A surface that mixes hydrophobic β-strand side chains with charged and polar ones poses a problem of both shape and solvation: a binder has to cover the nonpolar groups closely without stranding charges away from water. Here that surface belonged to a DUF458 domain-containing protein from Bacillales, and the binder was a 65-residue helical miniprotein.

Target sequence: MQFYHPRTGRISLDQIISDIYAFIEQDRNAVYKMVIGTDSQTNHKETLFVTAIILHRVGKGALFYYSKKRSRPLLDLRFRIYKETEYSLDLMERLKEKGFLGASLELPVEVHLDVGRQGETRKLIQEVVGWVTAVGYTAKIKPDAYAASSVADRFTK

Starting binder: QPDEKVFTPKELIEFILALMEELENSDDPDNEELEAPIILGFMALKRMTGVEEKNAEQLRELENQ

All structures and outcomes below were predictions, with no affinity measurements behind them. Each variant was compared with the parent sequence, meaning the best design up to that point, and every mutation was in the binder.

## Variant 1: F42Y

Phe42, in the binder's second helix, lay against target Arg117, Glu127 and Trp131. Adding a hydroxyl was predicted to be neutral, so the parent sequence stayed. The tyrosine found no lasting partner, the binder shifted, and its first helix lost some contacts, which suggested that this arrangement was not essential.

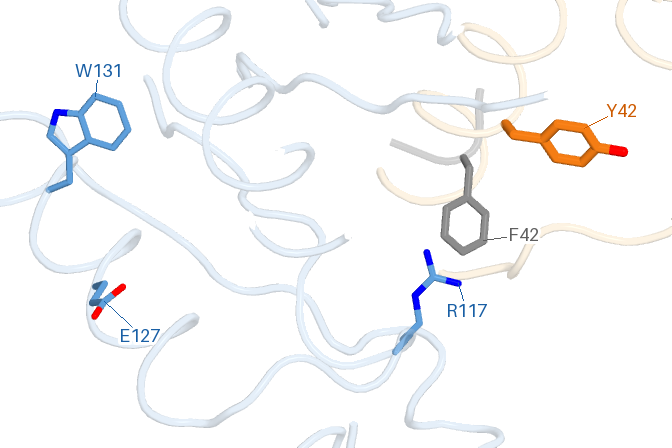
F42Y near target Arg117, Glu127 and Trp131, with the old side chain gray, the new one orange and target residues blue. Only one of the repeated predictions is pictured each time, with dashes for its possible hydrogen bonds; only those that persist from model to model count as bonds in the text.

## Variant 2: L40Y

Leu40, also in the second helix, touched target Pro6, Ala52, Phe64 and Tyr66. With tyrosine there, the modelled interaction got weaker, and the mutation was dropped. The binder could no longer be placed reliably, perhaps because the site had no room for a rigid ring with a polar tip.

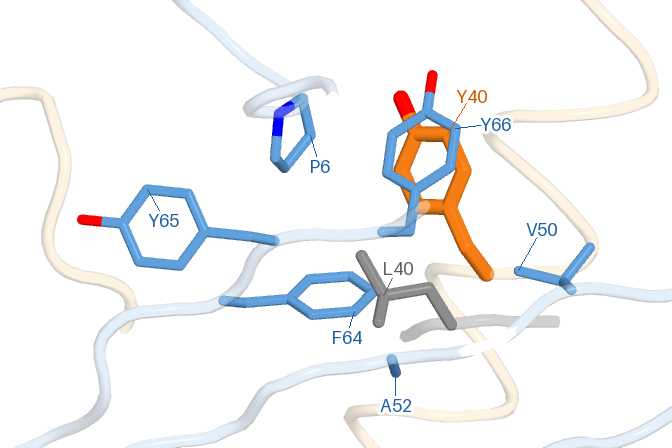
L40Y among target Pro6, Ala52, Phe64 and Tyr66.

## Variant 3: F7V

In the binder's N-terminal loop, Phe7 contacted target Pro6, Arg7 and Phe64 and shared a backbone hydrogen bond with Ala62. Valine was predicted to be deleterious and was not kept. No dependable binding geometry emerged. A short, branched side chain probably could not span the surface that the ring had covered.

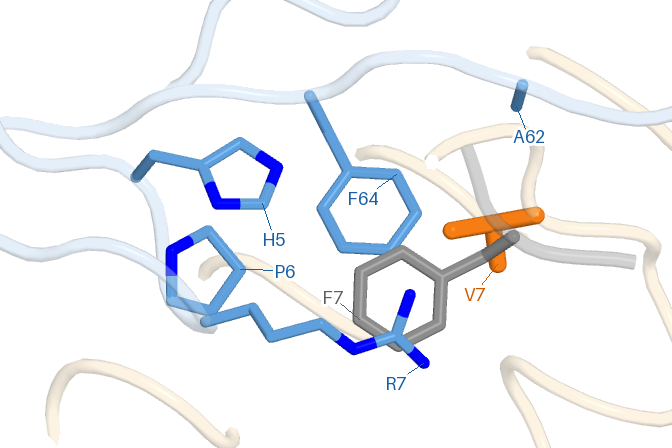
F7V laid onto the parent's pose, beside target Pro6, Arg7, Ala62 and Phe64.

## Variant 4: L40A

This mutation cut Leu40, the neighbor of target Pro6, Ala52, Phe64 and Tyr66, back to a methyl group. It was expected to enhance affinity greatly and entered the parent sequence. Ala40 retained only Phe64 and Tyr66, while contacts elsewhere rearranged, with binder Ile38 reaching target Leu124, for example. Alanine thus outranked leucine, which outranked tyrosine, suggesting that less bulk let the helix sit more comfortably against the strands.

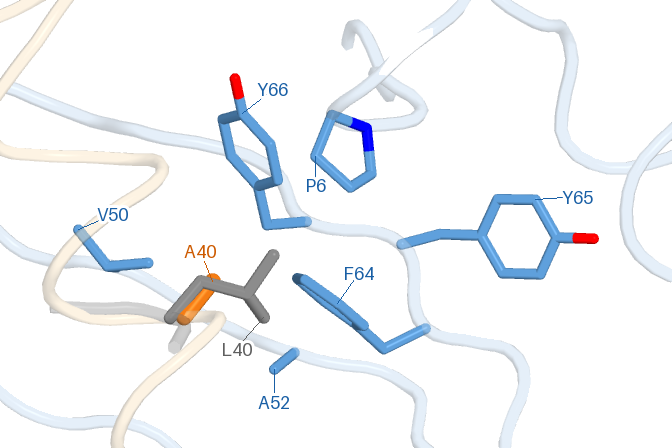
L40A with target Pro6, Ala52, Phe64 and Tyr66.

## Variant 5: P37A

Pro37, in the second helix, rested on target Tyr66. Alanine left the modelled interaction about as strong as that of the new parent sequence and was not retained. It only grazed Tyr66, and several first-helix contacts changed. Alanine generally suits helices better than proline, but lost packing may have offset that advantage.

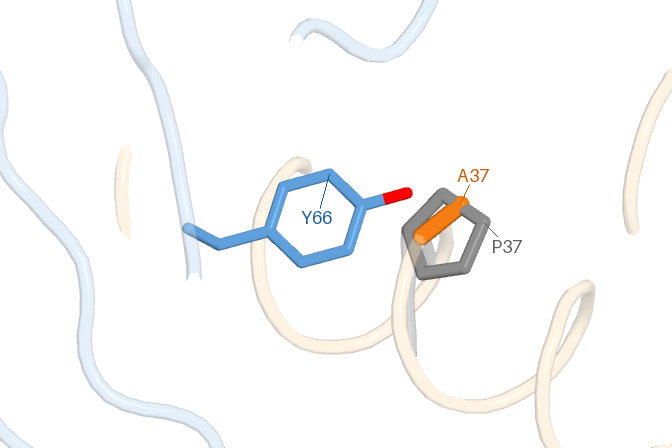
P37A next to target Tyr66.

## Variant 6: R47V

Late in the second helix, Arg47 touched target Val35 and His112 and hydrogen-bonded to the latter. Valine was predicted to be beneficial and was carried forward with L40A. It gave up His112 and nestled against target Val35, Ile54 and His56, while the binder shifted and its Ile39 reached target Gln41. A compact nonpolar group probably suited this largely hydrophobic patch better than a long, charged one that is costly to desolvate.

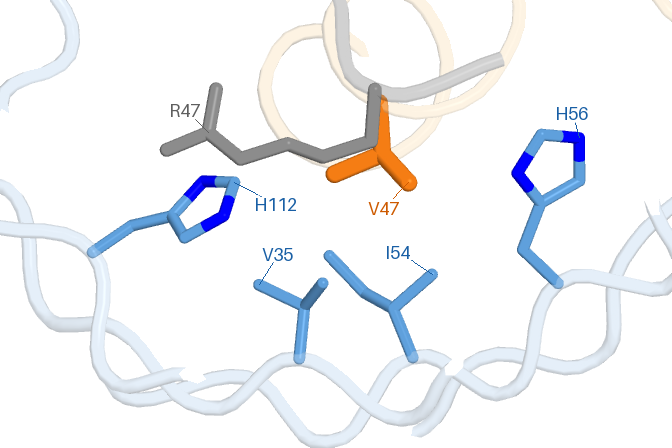
R47V among target Val35, Ile54, His56 and His112.

## Variant 7: M48Y

The next binder residue, Met48, covered target Gly61 and Ala62. Tyrosine was expected to reduce affinity, so methionine stayed. The ring nevertheless kept both contacts, added target His56 and hydrogen-bonded to the Ala62 backbone. These gains did not explain the result; possibly the flexible methionine fitted with less strain.

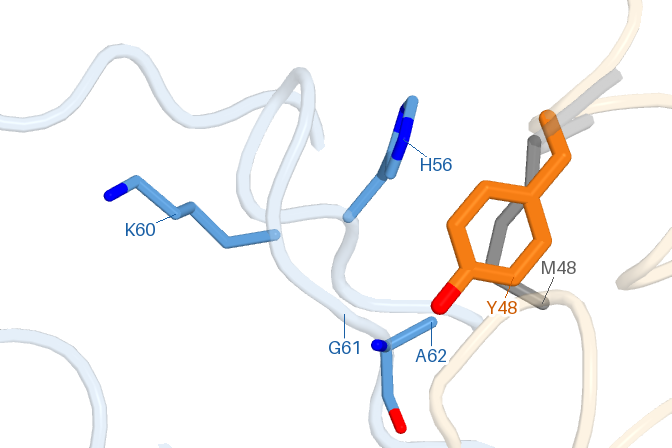
M48Y beside target His56, Lys60, Gly61 and Ala62.

## Variant 8: E53V

Glu53, in the loop after the second helix, only brushed target Gln41. With valine, the modelled interaction got stronger, and E53V joined the parent sequence. Val53 had no persistent target partner, so direct contacts did not account for the gain. Removing a negative charge or restricting the loop's motion might have helped.

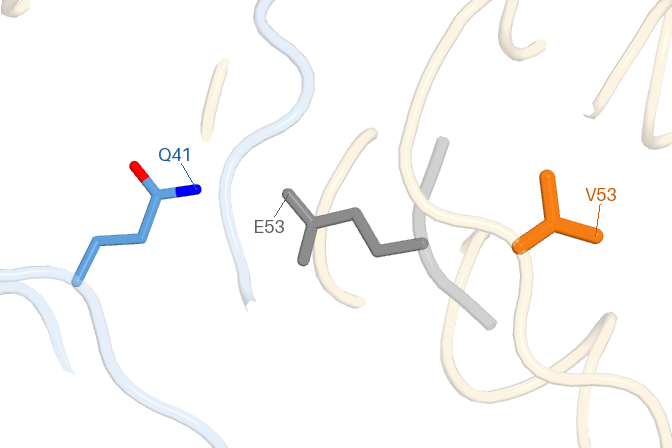
E53V near target Gln41.

## Variant 9: E11I

Glu11, in the first helix, made marginal contact with target Arg7. Isoleucine was predicted to be neutral and was set aside. It too barely reached Arg7, and binder Val6 lost its backbone hydrogen bond to that residue. Position 11 seemed too peripheral for its charge to matter much.

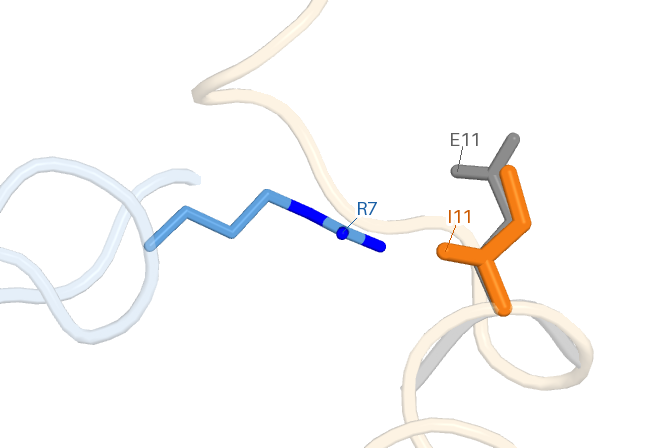
E11I near target Arg7.

## Variant 10: E32W

Early in the second helix, Glu32 touched target Leu48 and formed salt bridges with Lys68 and Arg70, but also lay near the like-charged Glu46. Tryptophan left expected affinity essentially unchanged and was not adopted. Its ring spread over target Leu48, Lys68, Lys69 and Arg70, so packing and relief from repulsion may have balanced the lost salt bridges.

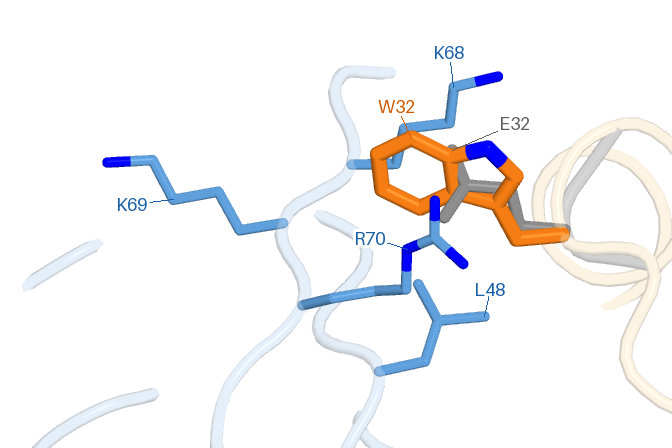
E32W with target Leu48, Lys68, Lys69 and Arg70.

## Variant 11: D30T

Asp30, in the loop before the second helix, hydrogen-bonded to target Asn43. The prediction for threonine was neutral, and aspartate remained. Thr30 lost the bond and merely skimmed target Asn43, Lys45 and Arg70. The bond was probably worth little, as is common where water can substitute.

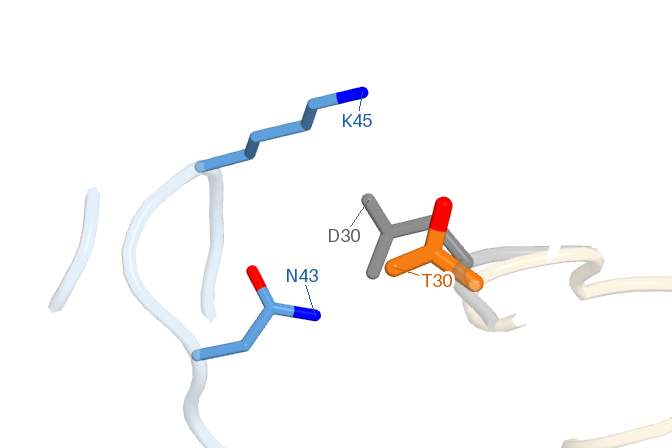
D30T beside target Asn43 and Lys45.

## Variant 12: E57T

Glu57, in the third helix, had no stable contact with the target. Threonine made no appreciable difference to the modelled interaction and was not kept. It was equally unengaged, which probably explained the tolerance, although binder Phe42 picked up target Arg154.

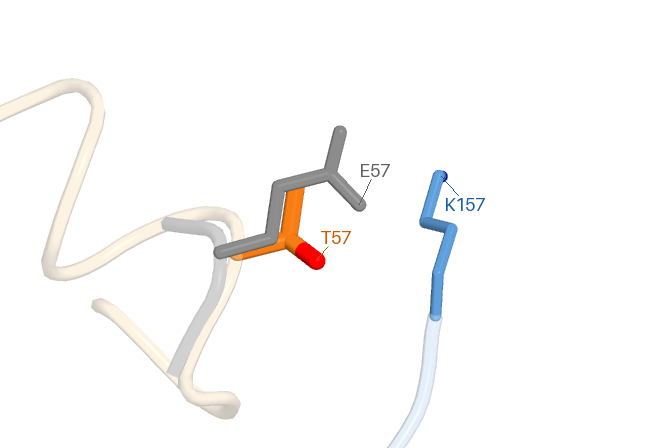
E57T shown with target Lys157.

## Variant 13: M43I

From the second helix, Met43 stretched across target Gly37, Thr38, Asp39 and Ala52. Isoleucine was expected to leave affinity about the same, and the parent sequence stood. The branched side chain reached only Asp39 and Ala52, suggesting that partial hydrophobic coverage was enough here.

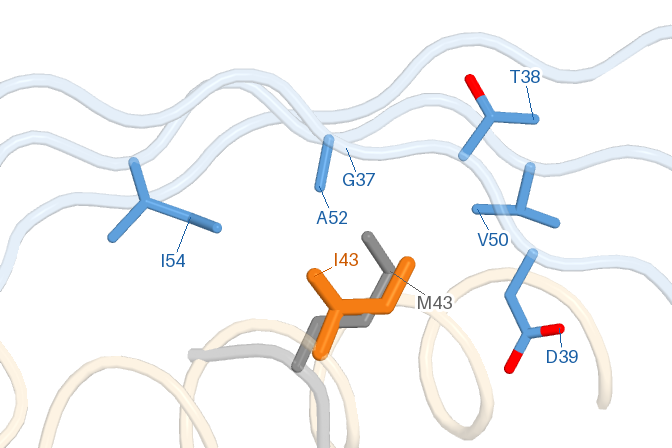
M43I with target Gly37, Thr38, Asp39 and Ala52.

## Variant 14: A56E

Ala56, in the third helix, lacked a regular target partner. Glutamate was predicted to be neutral and was not carried forward. It made no lasting contact either, though binder Lys54 came near the like-charged target Lys142. The position apparently lay outside the working interface.

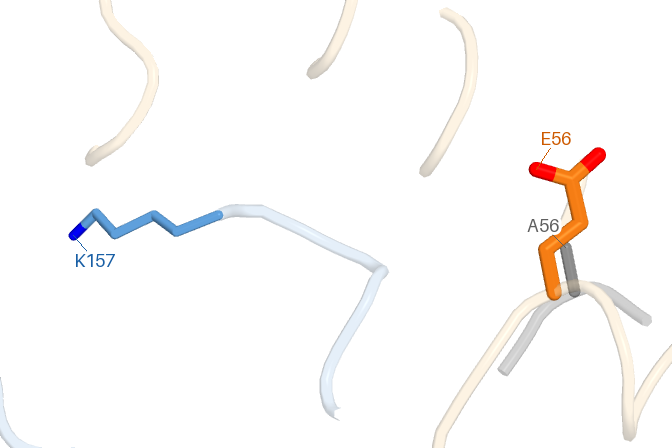
A56E shown with target Lys157.

## Variant 15: E35R

Glu35, in the second helix, sat close to another acid, target Glu46. Reversing its charge scarcely altered the strength of the modelled interaction, so glutamate stayed. Yet Arg35 formed a salt bridge with Glu46, hydrogen-bonded to target Gln41 and touched Leu48. The cost of desolvating and ordering arginine may have cancelled these attractions.

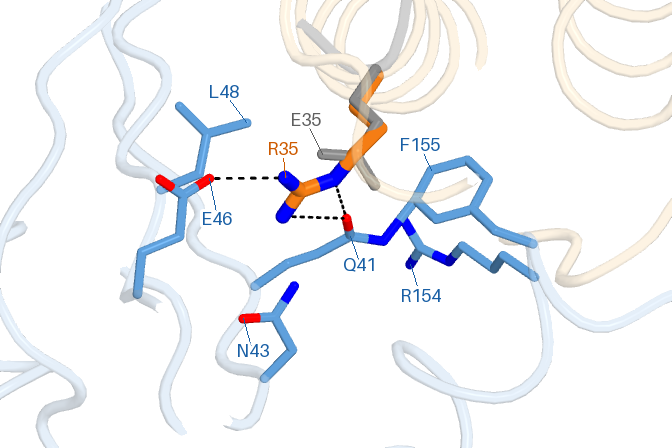
E35R among target Gln41, Asn43, Glu46 and Leu48.

## Variant 16: D30N

Here Asp30, the hydrogen-bond partner of target Asn43, became the corresponding amide. The mutation was predicted to be neutral and was left out. Asn30 preserved the bond and added a backbone hydrogen bond with target Arg70. Together with D30T, this implied that neither the charge nor these bonds mattered much.

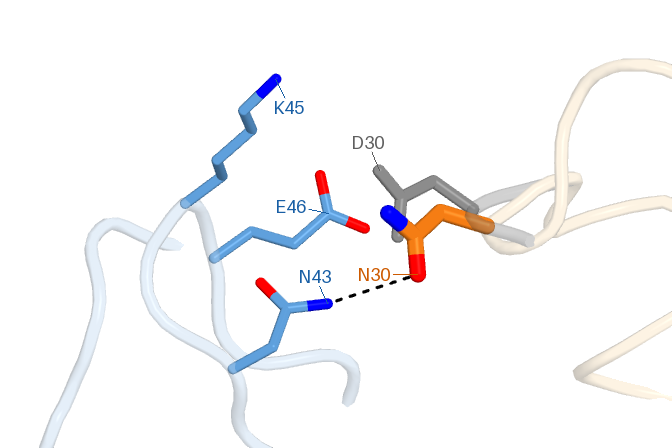
D30N beside target Asn43, Lys45 and Glu46.

## Variant 17: F15A

Phe15, in the first helix, leaned on target Pro6 and Arg7. Removing the ring had little effect on expected affinity, and the parent sequence was retained. Ala15 lost both contacts, while binder Phe7 gained target His5. Because Phe7 also covered Pro6 and Arg7, the second ring may have been redundant.

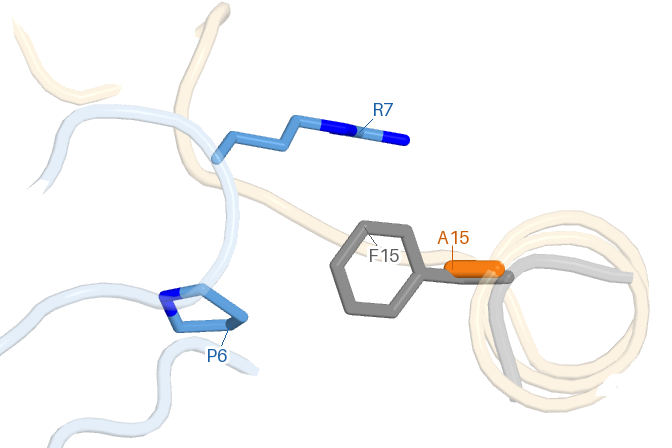
F15A near target Pro6 and Arg7.

## Variant 18: G41A

Gly41, in the second helix, was just within reach of target Phe64. Alanine was predicted to be neutral and was not taken up. Its methyl group settled against Phe64, apparently filling available space for little return.

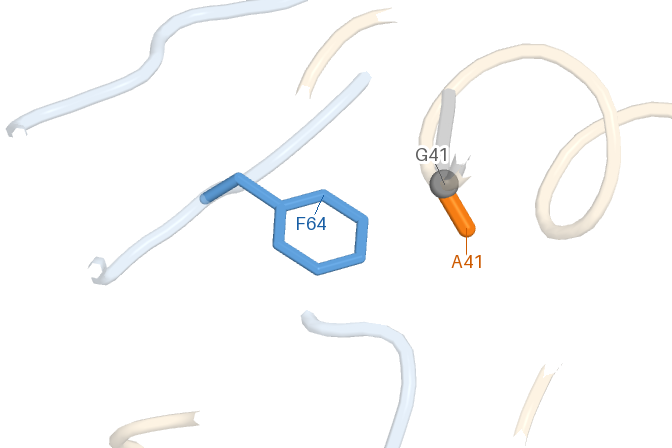
G41A next to target Phe64.

## What the predictions favored

The best design combined L40A, R47V and E53V, and its modelled interaction was far stronger than that of the starting binder, with a confidently predicted interface.

Final binder: QPDEKVFTPKELIEFILALMEELENSDDPDNEELEAPIIAGFMALKVMTGVEVKNAEQLRELENQ

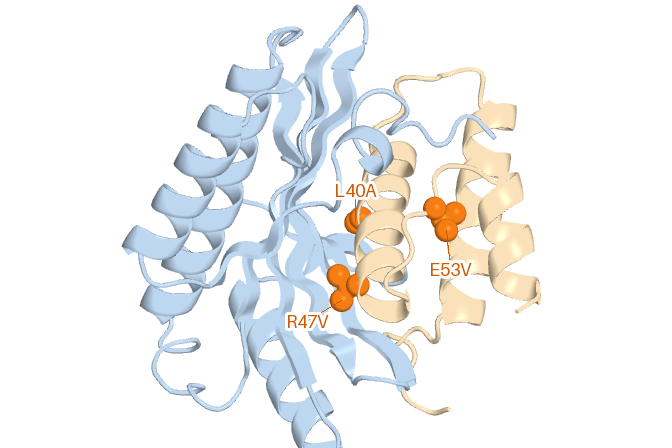
The final complex, with the target pale blue, the binder pale orange and the side chains that differ from the start as orange spheres.

Two binder segments carried most of the interface. The N-terminal loop made backbone hydrogen bonds with target His5, Arg7 and Ala62, and there the predictions favored aromatic Phe7 over valine. The second helix lay on the target's strands, where they favored a very small side chain at position 40 against Phe64 and Tyr66, a compact hydrophobic one at 47 against Val35, Ile54 and His56, and flexible methionine at 48 over Gly61 and Ala62. Position 43 accepted methionine or isoleucine, and valine was preferred to glutamate at 53 for reasons the contacts left unclear.

The changes to avoid, according to the predictions, were bulk at binder position 40, arginine at 47, tyrosine at 48 and loss of the ring at 7. Adding or removing hydrogen bonds and salt bridges at 30, 32 and 35 made little difference. Overall, the predictions favored nonpolar side chains sized to fit the strand surface, even when that meant giving up contacts.